The surface this minibinder covers is a stretch of beta strand on the target, together with the loops at its ends and one face of a nearby helix. The target is the UPF0102 protein H9943_09415 from Oscillospiraceae, and the binder has 76 residues.

Target sequence: MDARTLGAYGESLAAAYYRKQGFEIITANYRTRMGEVDLIVSNGKLLIFVEVKARSRGALAPGRCAVTKSKQRRVIAAAKAYLASHPEWDCAMRFDVYEVTQRGMDYEEICIENAFMV

Starting binder: MPEKITREEIERFFEDAARVAAKSGGLPLMLRFRFADGREIEVRLSRDGKLRLLSNVEVDEEFAQELFERVKRRNQ

Co-folded model of the target and the binder:
């Protein structure tokens, strides 16, 4: 599976995970000039901004579940832009990381809740 | 589709789960392995350290719990 297709599949797996947990997908691939976020989901009480990482087997070691400071800033910027344009959201928010790793024909998924903060 | 997750497969998955948990600093996490044959096993680690295991096939949960605790102690 090429990187573009794996990325799209990873987003679909993440979306399915949140739907099973009772969340709705508010939007996907939200982009602004200052940043982006892969998924925005909510259950009416909690708004979650999700960074989705997808990779093939052989991924390098450091920070497998970590998000770089630069990427954290971009996700936070996208979240701020979203909230500014959607003032109806008056609820708790959270930043999650969802990582998908392709291992041959098998897949490993990891979700870290509240992985970083503003 | 096989009707169970073998102990060998559990051993492989829980080593990965323990490594991720160690790197996450104890944050709540979910780890799921999807087999090409349609089997799935999901491990959830709550903030209090409790482990929950879900699968669409049979799993030796007692063995899985014991293994996770052993690996967790090793990575403290």

Every structure and binding outcome here comes from prediction, and none has been measured. Each trial makes several substitutions in the running best, which at first is the starting binder.

Does the F35Y, A36V, R44L variant lose affinity for the target? Yes, much of the predicted affinity is lost. In the starting binder, F35 on the first strand grazes target D106, loop residue A36 rests on target M105, and R44 on the second strand hydrogen bonds to target Q21. Leucine cannot make that last bond, but the variant has no reliable placement on the target, so the cause is uncertain.

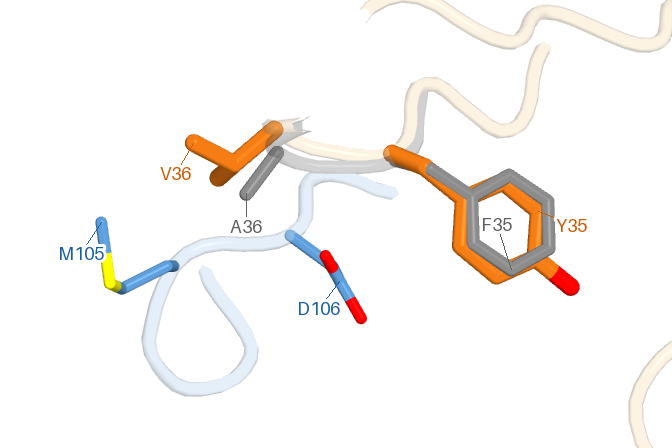
A36V and F35Y are shown near target M105 and D106, with old side chains gray, new ones orange and target residues blue. Only one of the repeated predictions is pictured each time, with dashes for its possible hydrogen bonds; some don't hold up in repeat predictions, and the text doesn't count them.

If we make V20E, L31V and F33M, do we lose affinity? Yes, predicted affinity falls steeply. Binder V20, on the first helix, and L31, on the first strand, both lie against target I110. In the variant the binder shifts: V31 meets target I112, M33 takes over target I110, and E20 lands near target E99. Putting a charge into a hydrophobic contact, close to another acid, may be part of the cost.

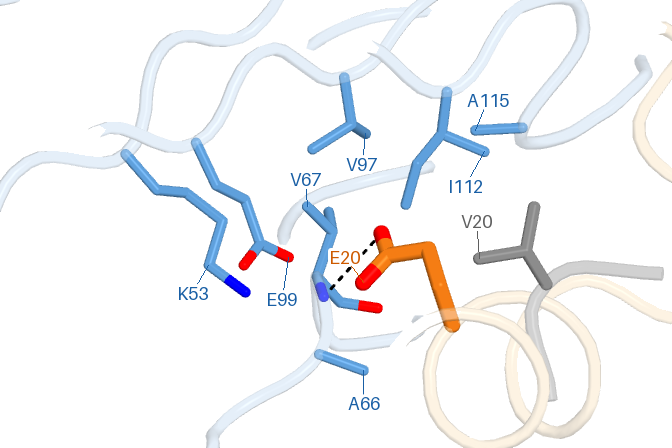
V20E is shown with target residues including A66, V67, E99 and I112.

Would the L27Y, R32L, R44Y variant bind more weakly than the running best, or more strongly? Far more weakly, the prediction says. Binder loop residue L27 only skims the target, but R32 on the first strand forms a salt bridge with target E109. No dependable pose emerges, though losing both this charge pair and the bond from binder R44 to target Q21 is a plausible cause.

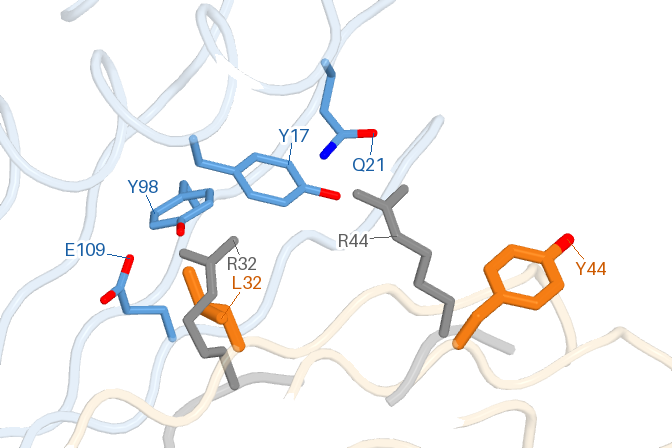
R32L and R44Y are shown with target Y17, Q21, Y98 and E109.

What consequence do L31M and R34S have for binding? Modelled binding becomes much weaker. On the binder's first strand, L31 touches target E108 and I110, while R34 lies along target Y107 and pairs with target E109. Serine gives up that reach and charge, but the variant cannot be placed with confidence, so its contacts offer no explanation.

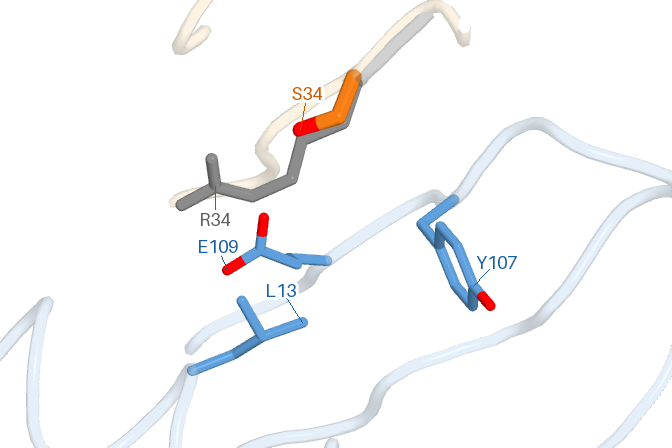
R34S is shown with target L13, Y107 and E109.

Does the M30I, A36L, R44Y variant lose affinity? Yes, a large loss is predicted. Binder M30, on the first strand, nestles against target Y17, Y98 and C111, where branched isoleucine may fit less well than flexible methionine. The binder's contacts with target M105 and Q21 could suffer too, and there is no trustworthy pose to tell these effects apart.

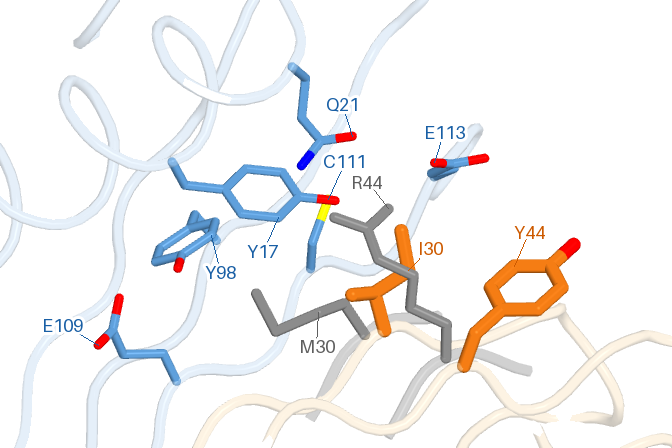
M30I and R44Y are shown with target residues including Y17, Q21, Y98 and C111.

If we make D16R and V20Q, do we lose affinity? Yes, computed affinity drops sharply. Binder D16, on the first helix, sits near target E108, so reversing its charge looks attractive. However, glutamine also replaces the hydrophobic valine facing target I110. That might outweigh any benefit, although the variant's pose is too uncertain to check.

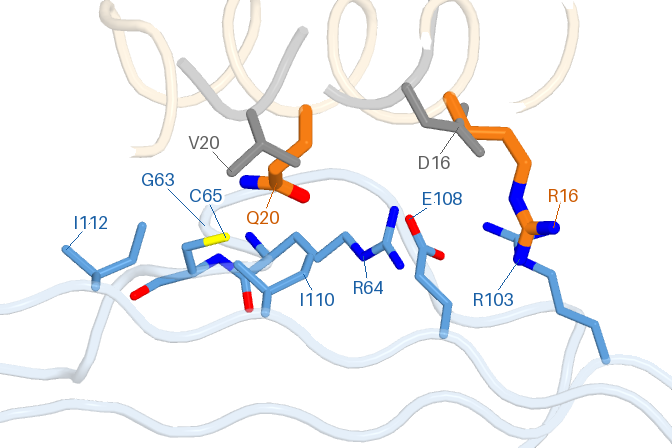
V20Q and D16R are shown with target residues including R103, E108, I110 and I112.

Would the D16A, S24N, F33H variant bind more weakly than the running best, or more strongly? More strongly, by prediction, and it becomes the running best. Binder A16 makes no lasting contact but removes the acid near target E108, and loop residue N24 just reaches target I112. On the first strand, F33 leans on target R103 and E108, whereas H33 lies against target D106 and E108 and hydrogen bonds to D106. A polar ring plausibly suits this acidic patch, though no single substitution can take the credit.

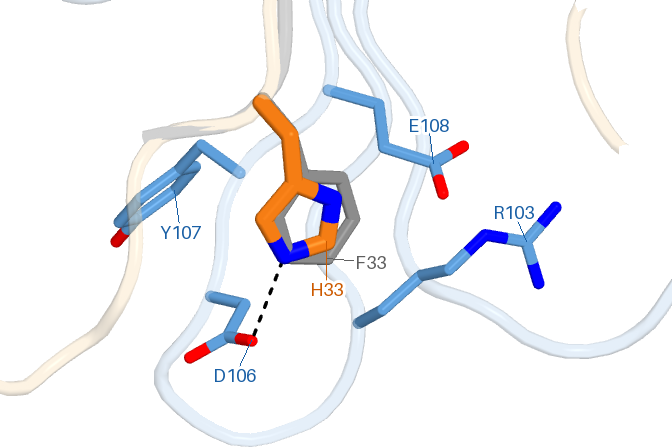
F33H is shown with target R103, D106, Y107 and E108.

What do L29V, L31M and R34S do to binding? Predicted binding becomes stronger, and all three are carried forward. Along the binder's first strand, V29 keeps leucine's contacts and adds packing against target C111, while M31 stays on target I110. Binder S34 loses the salt bridge to target E109 but retains the backbone hydrogen bond to target Y107. Notice that L31M and R34S fare badly in the starting binder. Their effect appears to depend on context, here L29V and the three substitutions already adopted.

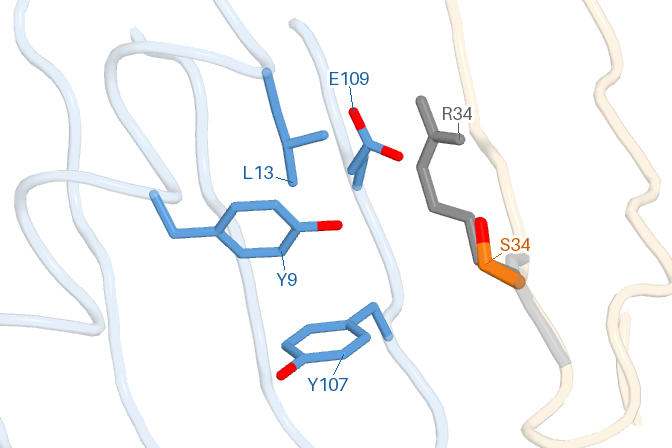
R34S is shown with target Y9, L13, Y107 and E109.

Does the M30V, R32V, R44V variant lose affinity? Yes, the expected loss is large, and no reliable pose remains. Valine generally suits strands, but it is short and nonpolar. It probably cannot match the reach of binder M30 toward target Y17 and Y98, and it cannot supply the arginines' side-chain bonds to target E109 and Q21.

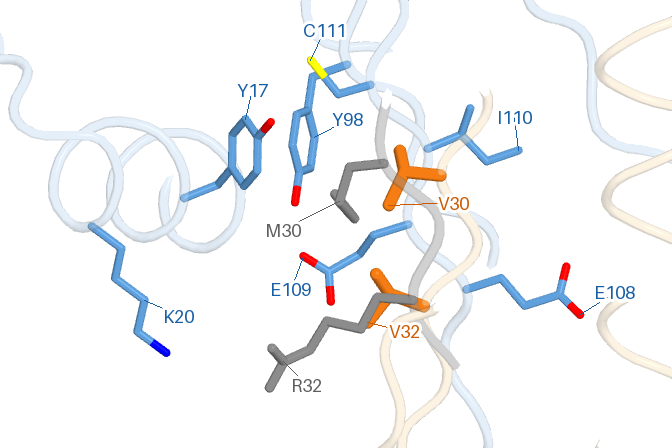
M30V and R32V are shown with target residues including Y17, Y98, E109 and C111.

If we make V29I and F35G, do we lose affinity? Yes, predicted affinity falls a long way. Binder I29 keeps valine's contacts, and G35, like F35, only brushes target D106. Nearby, however, binder H33 loses its hydrogen bond to target D106 and its packing against target E108. Flexible glycine may loosen this end of the strand.

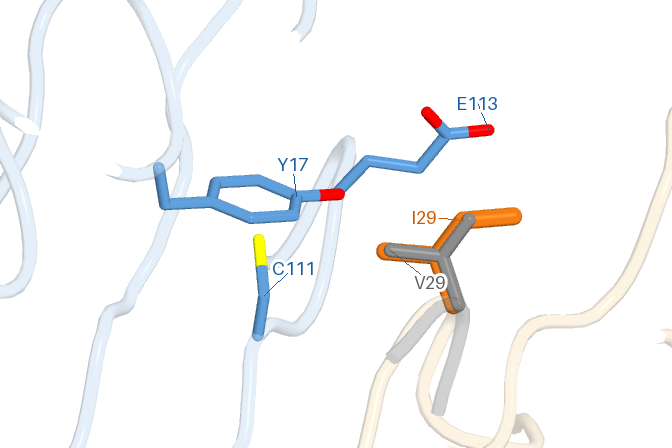
V29I is shown with target Y17, C111 and E113.

Would the K23T, F35K, A36V variant bind more weakly or more strongly? Much more weakly, in the model. Binder T23, on the first helix, gains contact with target A66, K35 settles against target D106, and V36 keeps alanine's contacts. Meanwhile binder V20 leaves target I110 and binder H33 leaves target D106, so the new contacts seem a poor exchange for the old.

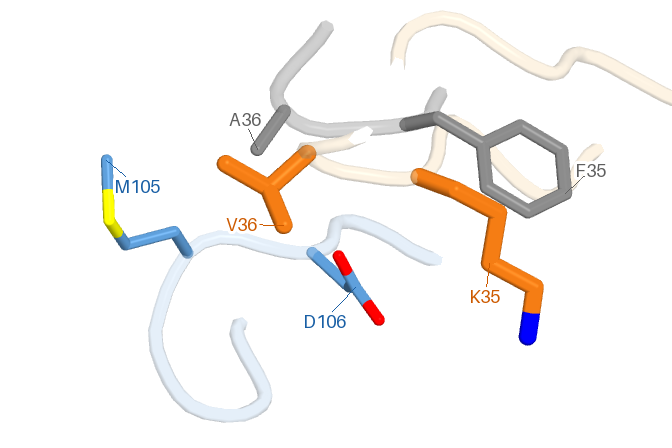
A36V and F35K are shown with target M105 and D106.

What consequence do K23E, M30Q and F35D have for binding? It is predicted to become far weaker. Binder K23 hardly meets the target, but M30Q puts a polar amide where methionine lies against target Y17 and Y98, and F35D could bring an acid beside target D106. Without a credible pose, both explanations are conjecture.

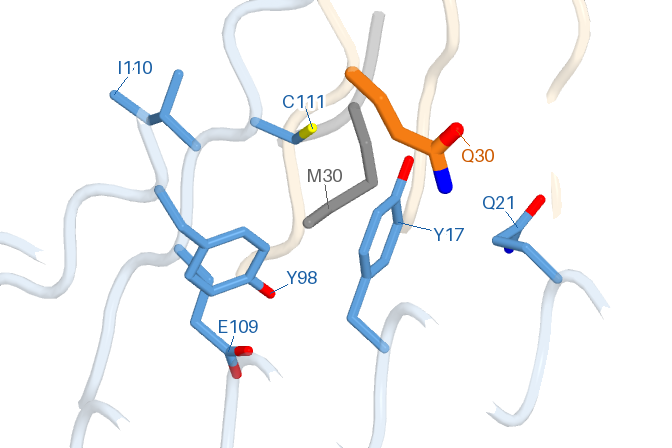
M30Q is shown with target residues including Y17, Y98 and C111.

Does the N24Y, S34V, F35L variant lose affinity? Yes, it loses a great deal in the prediction. Binder N24 touches target I112, whereas Y24 also reaches target V97 and A115 and hydrogen bonds to target E99. Binder V34 keeps the backbone bond, and L35 moves against target D106 as binder H33 loses its hold there. Once more, added contacts apparently fail to make up for a disturbed strand end.

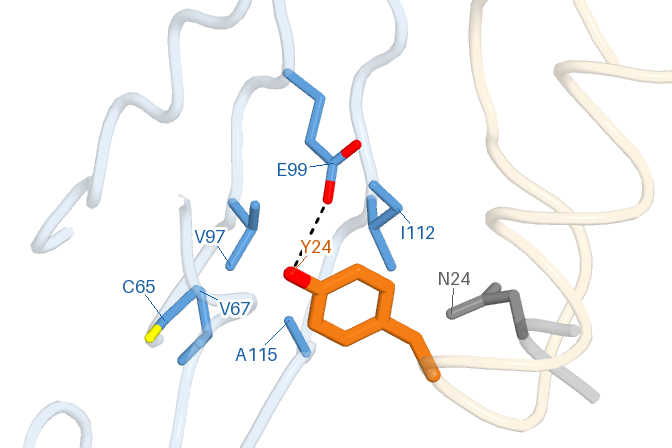
N24Y is shown with target residues including V97, E99, I112 and A115.

If we make S34T, A36M and R44E, do we lose affinity? Yes, modelled affinity falls heavily. Binder T34 and M36 retain the contacts of the residues they replace. Binder E44, though, drops the hydrogen bond to target Q21 and sits near target E113, which makes the charge reversal the leading suspect.

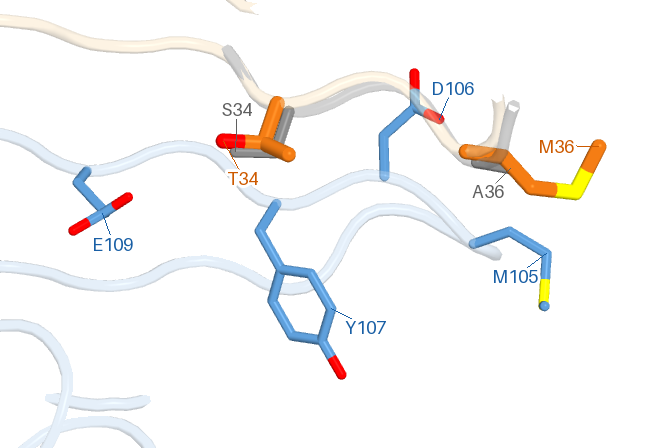
S34T and A36M are shown with target M105, D106, Y107 and E109.

Would the S34M, F35N variant bind more weakly than the running best, or more strongly? It is expected to bind far more weakly. Binder M34 keeps the backbone bond to target Y107, and N35 still only grazes target D106, so the contacts do not explain the result. Phenylalanine may matter for the binder's own fold.

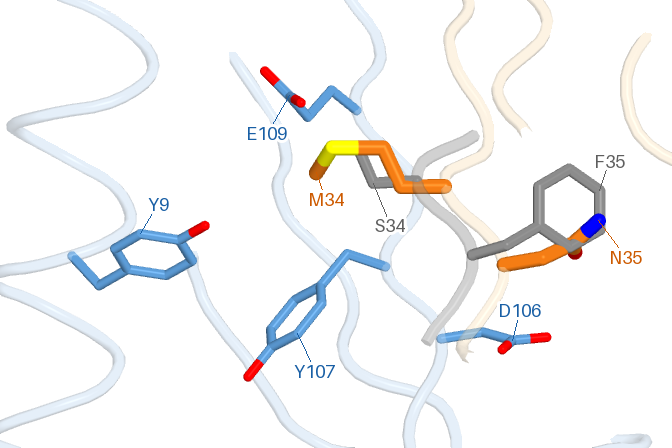
S34M and F35N are shown with target Y9, D106, Y107 and E109.

What do A22V and P28D do to binding? Computed binding becomes stronger, and both are kept. Binder position 22, on the first helix, has no stable target contact before or after. In the loop, P28 rests on target I110, whereas D28 forms a backbone hydrogen bond with target E113, and binder V29 moves from target C111 and E113 to I112. Replacing proline frees a backbone amide and may ease strand pairing enough to offset two neighboring acids, though V22 could also help indirectly.

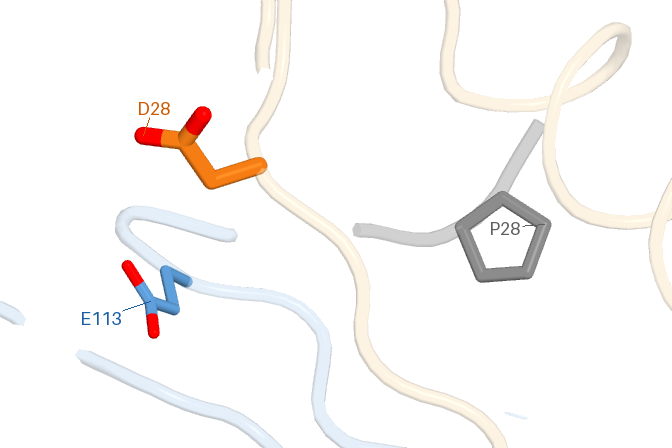
P28D is shown with target E113.

This last variant is the best overall, with predicted binding far better than at the start. It carries D16A, A22V, S24N, P28D, L29V, L31M, F33H and R34S.

Final binder: MPEKITREEIERFFEAAARVAVKNGGLDVMMRHSFADGREIEVRLSRDGKLRLLSNVEVDEEFAQELFERVKRRNQ

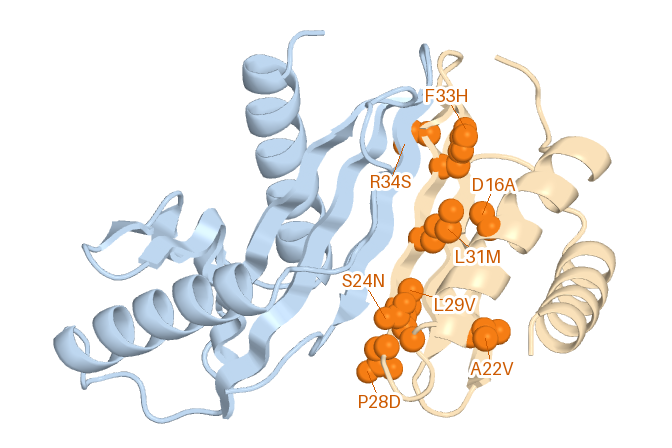
The whole final complex is shown with the target pale blue, the binder pale orange and side chains that differ from the start as orange spheres.

For this target, the predictions favor a binder that pairs with its strand, with backbone hydrogen bonds from binder positions 28, 30, 32 and 34 to target E113, C111, E109 and Y107, respectively. They favor hydrophobic side chains at binder positions 20, 29 and 31 over target I110 and I112, and methionine at 30 against target Y17 and Y98. The preferred polar partners in the binder are histidine at 33 for target D106 and E108, arginine at 32 for target E109, and arginine at 44 for target Q21 and E113. Small residues suffice at binder positions 34 and 36.

Because the substitutions come in groups, each preference is an inference. With that caution, the predictions argue against polar residues at binder positions 20 and 30, against giving up the arginines at 32 and 44, and against replacing binder F35, however little it touches the target. They also disfavor extra contacts gained at the expense of the hydrogen bond between binder H33 and target D106.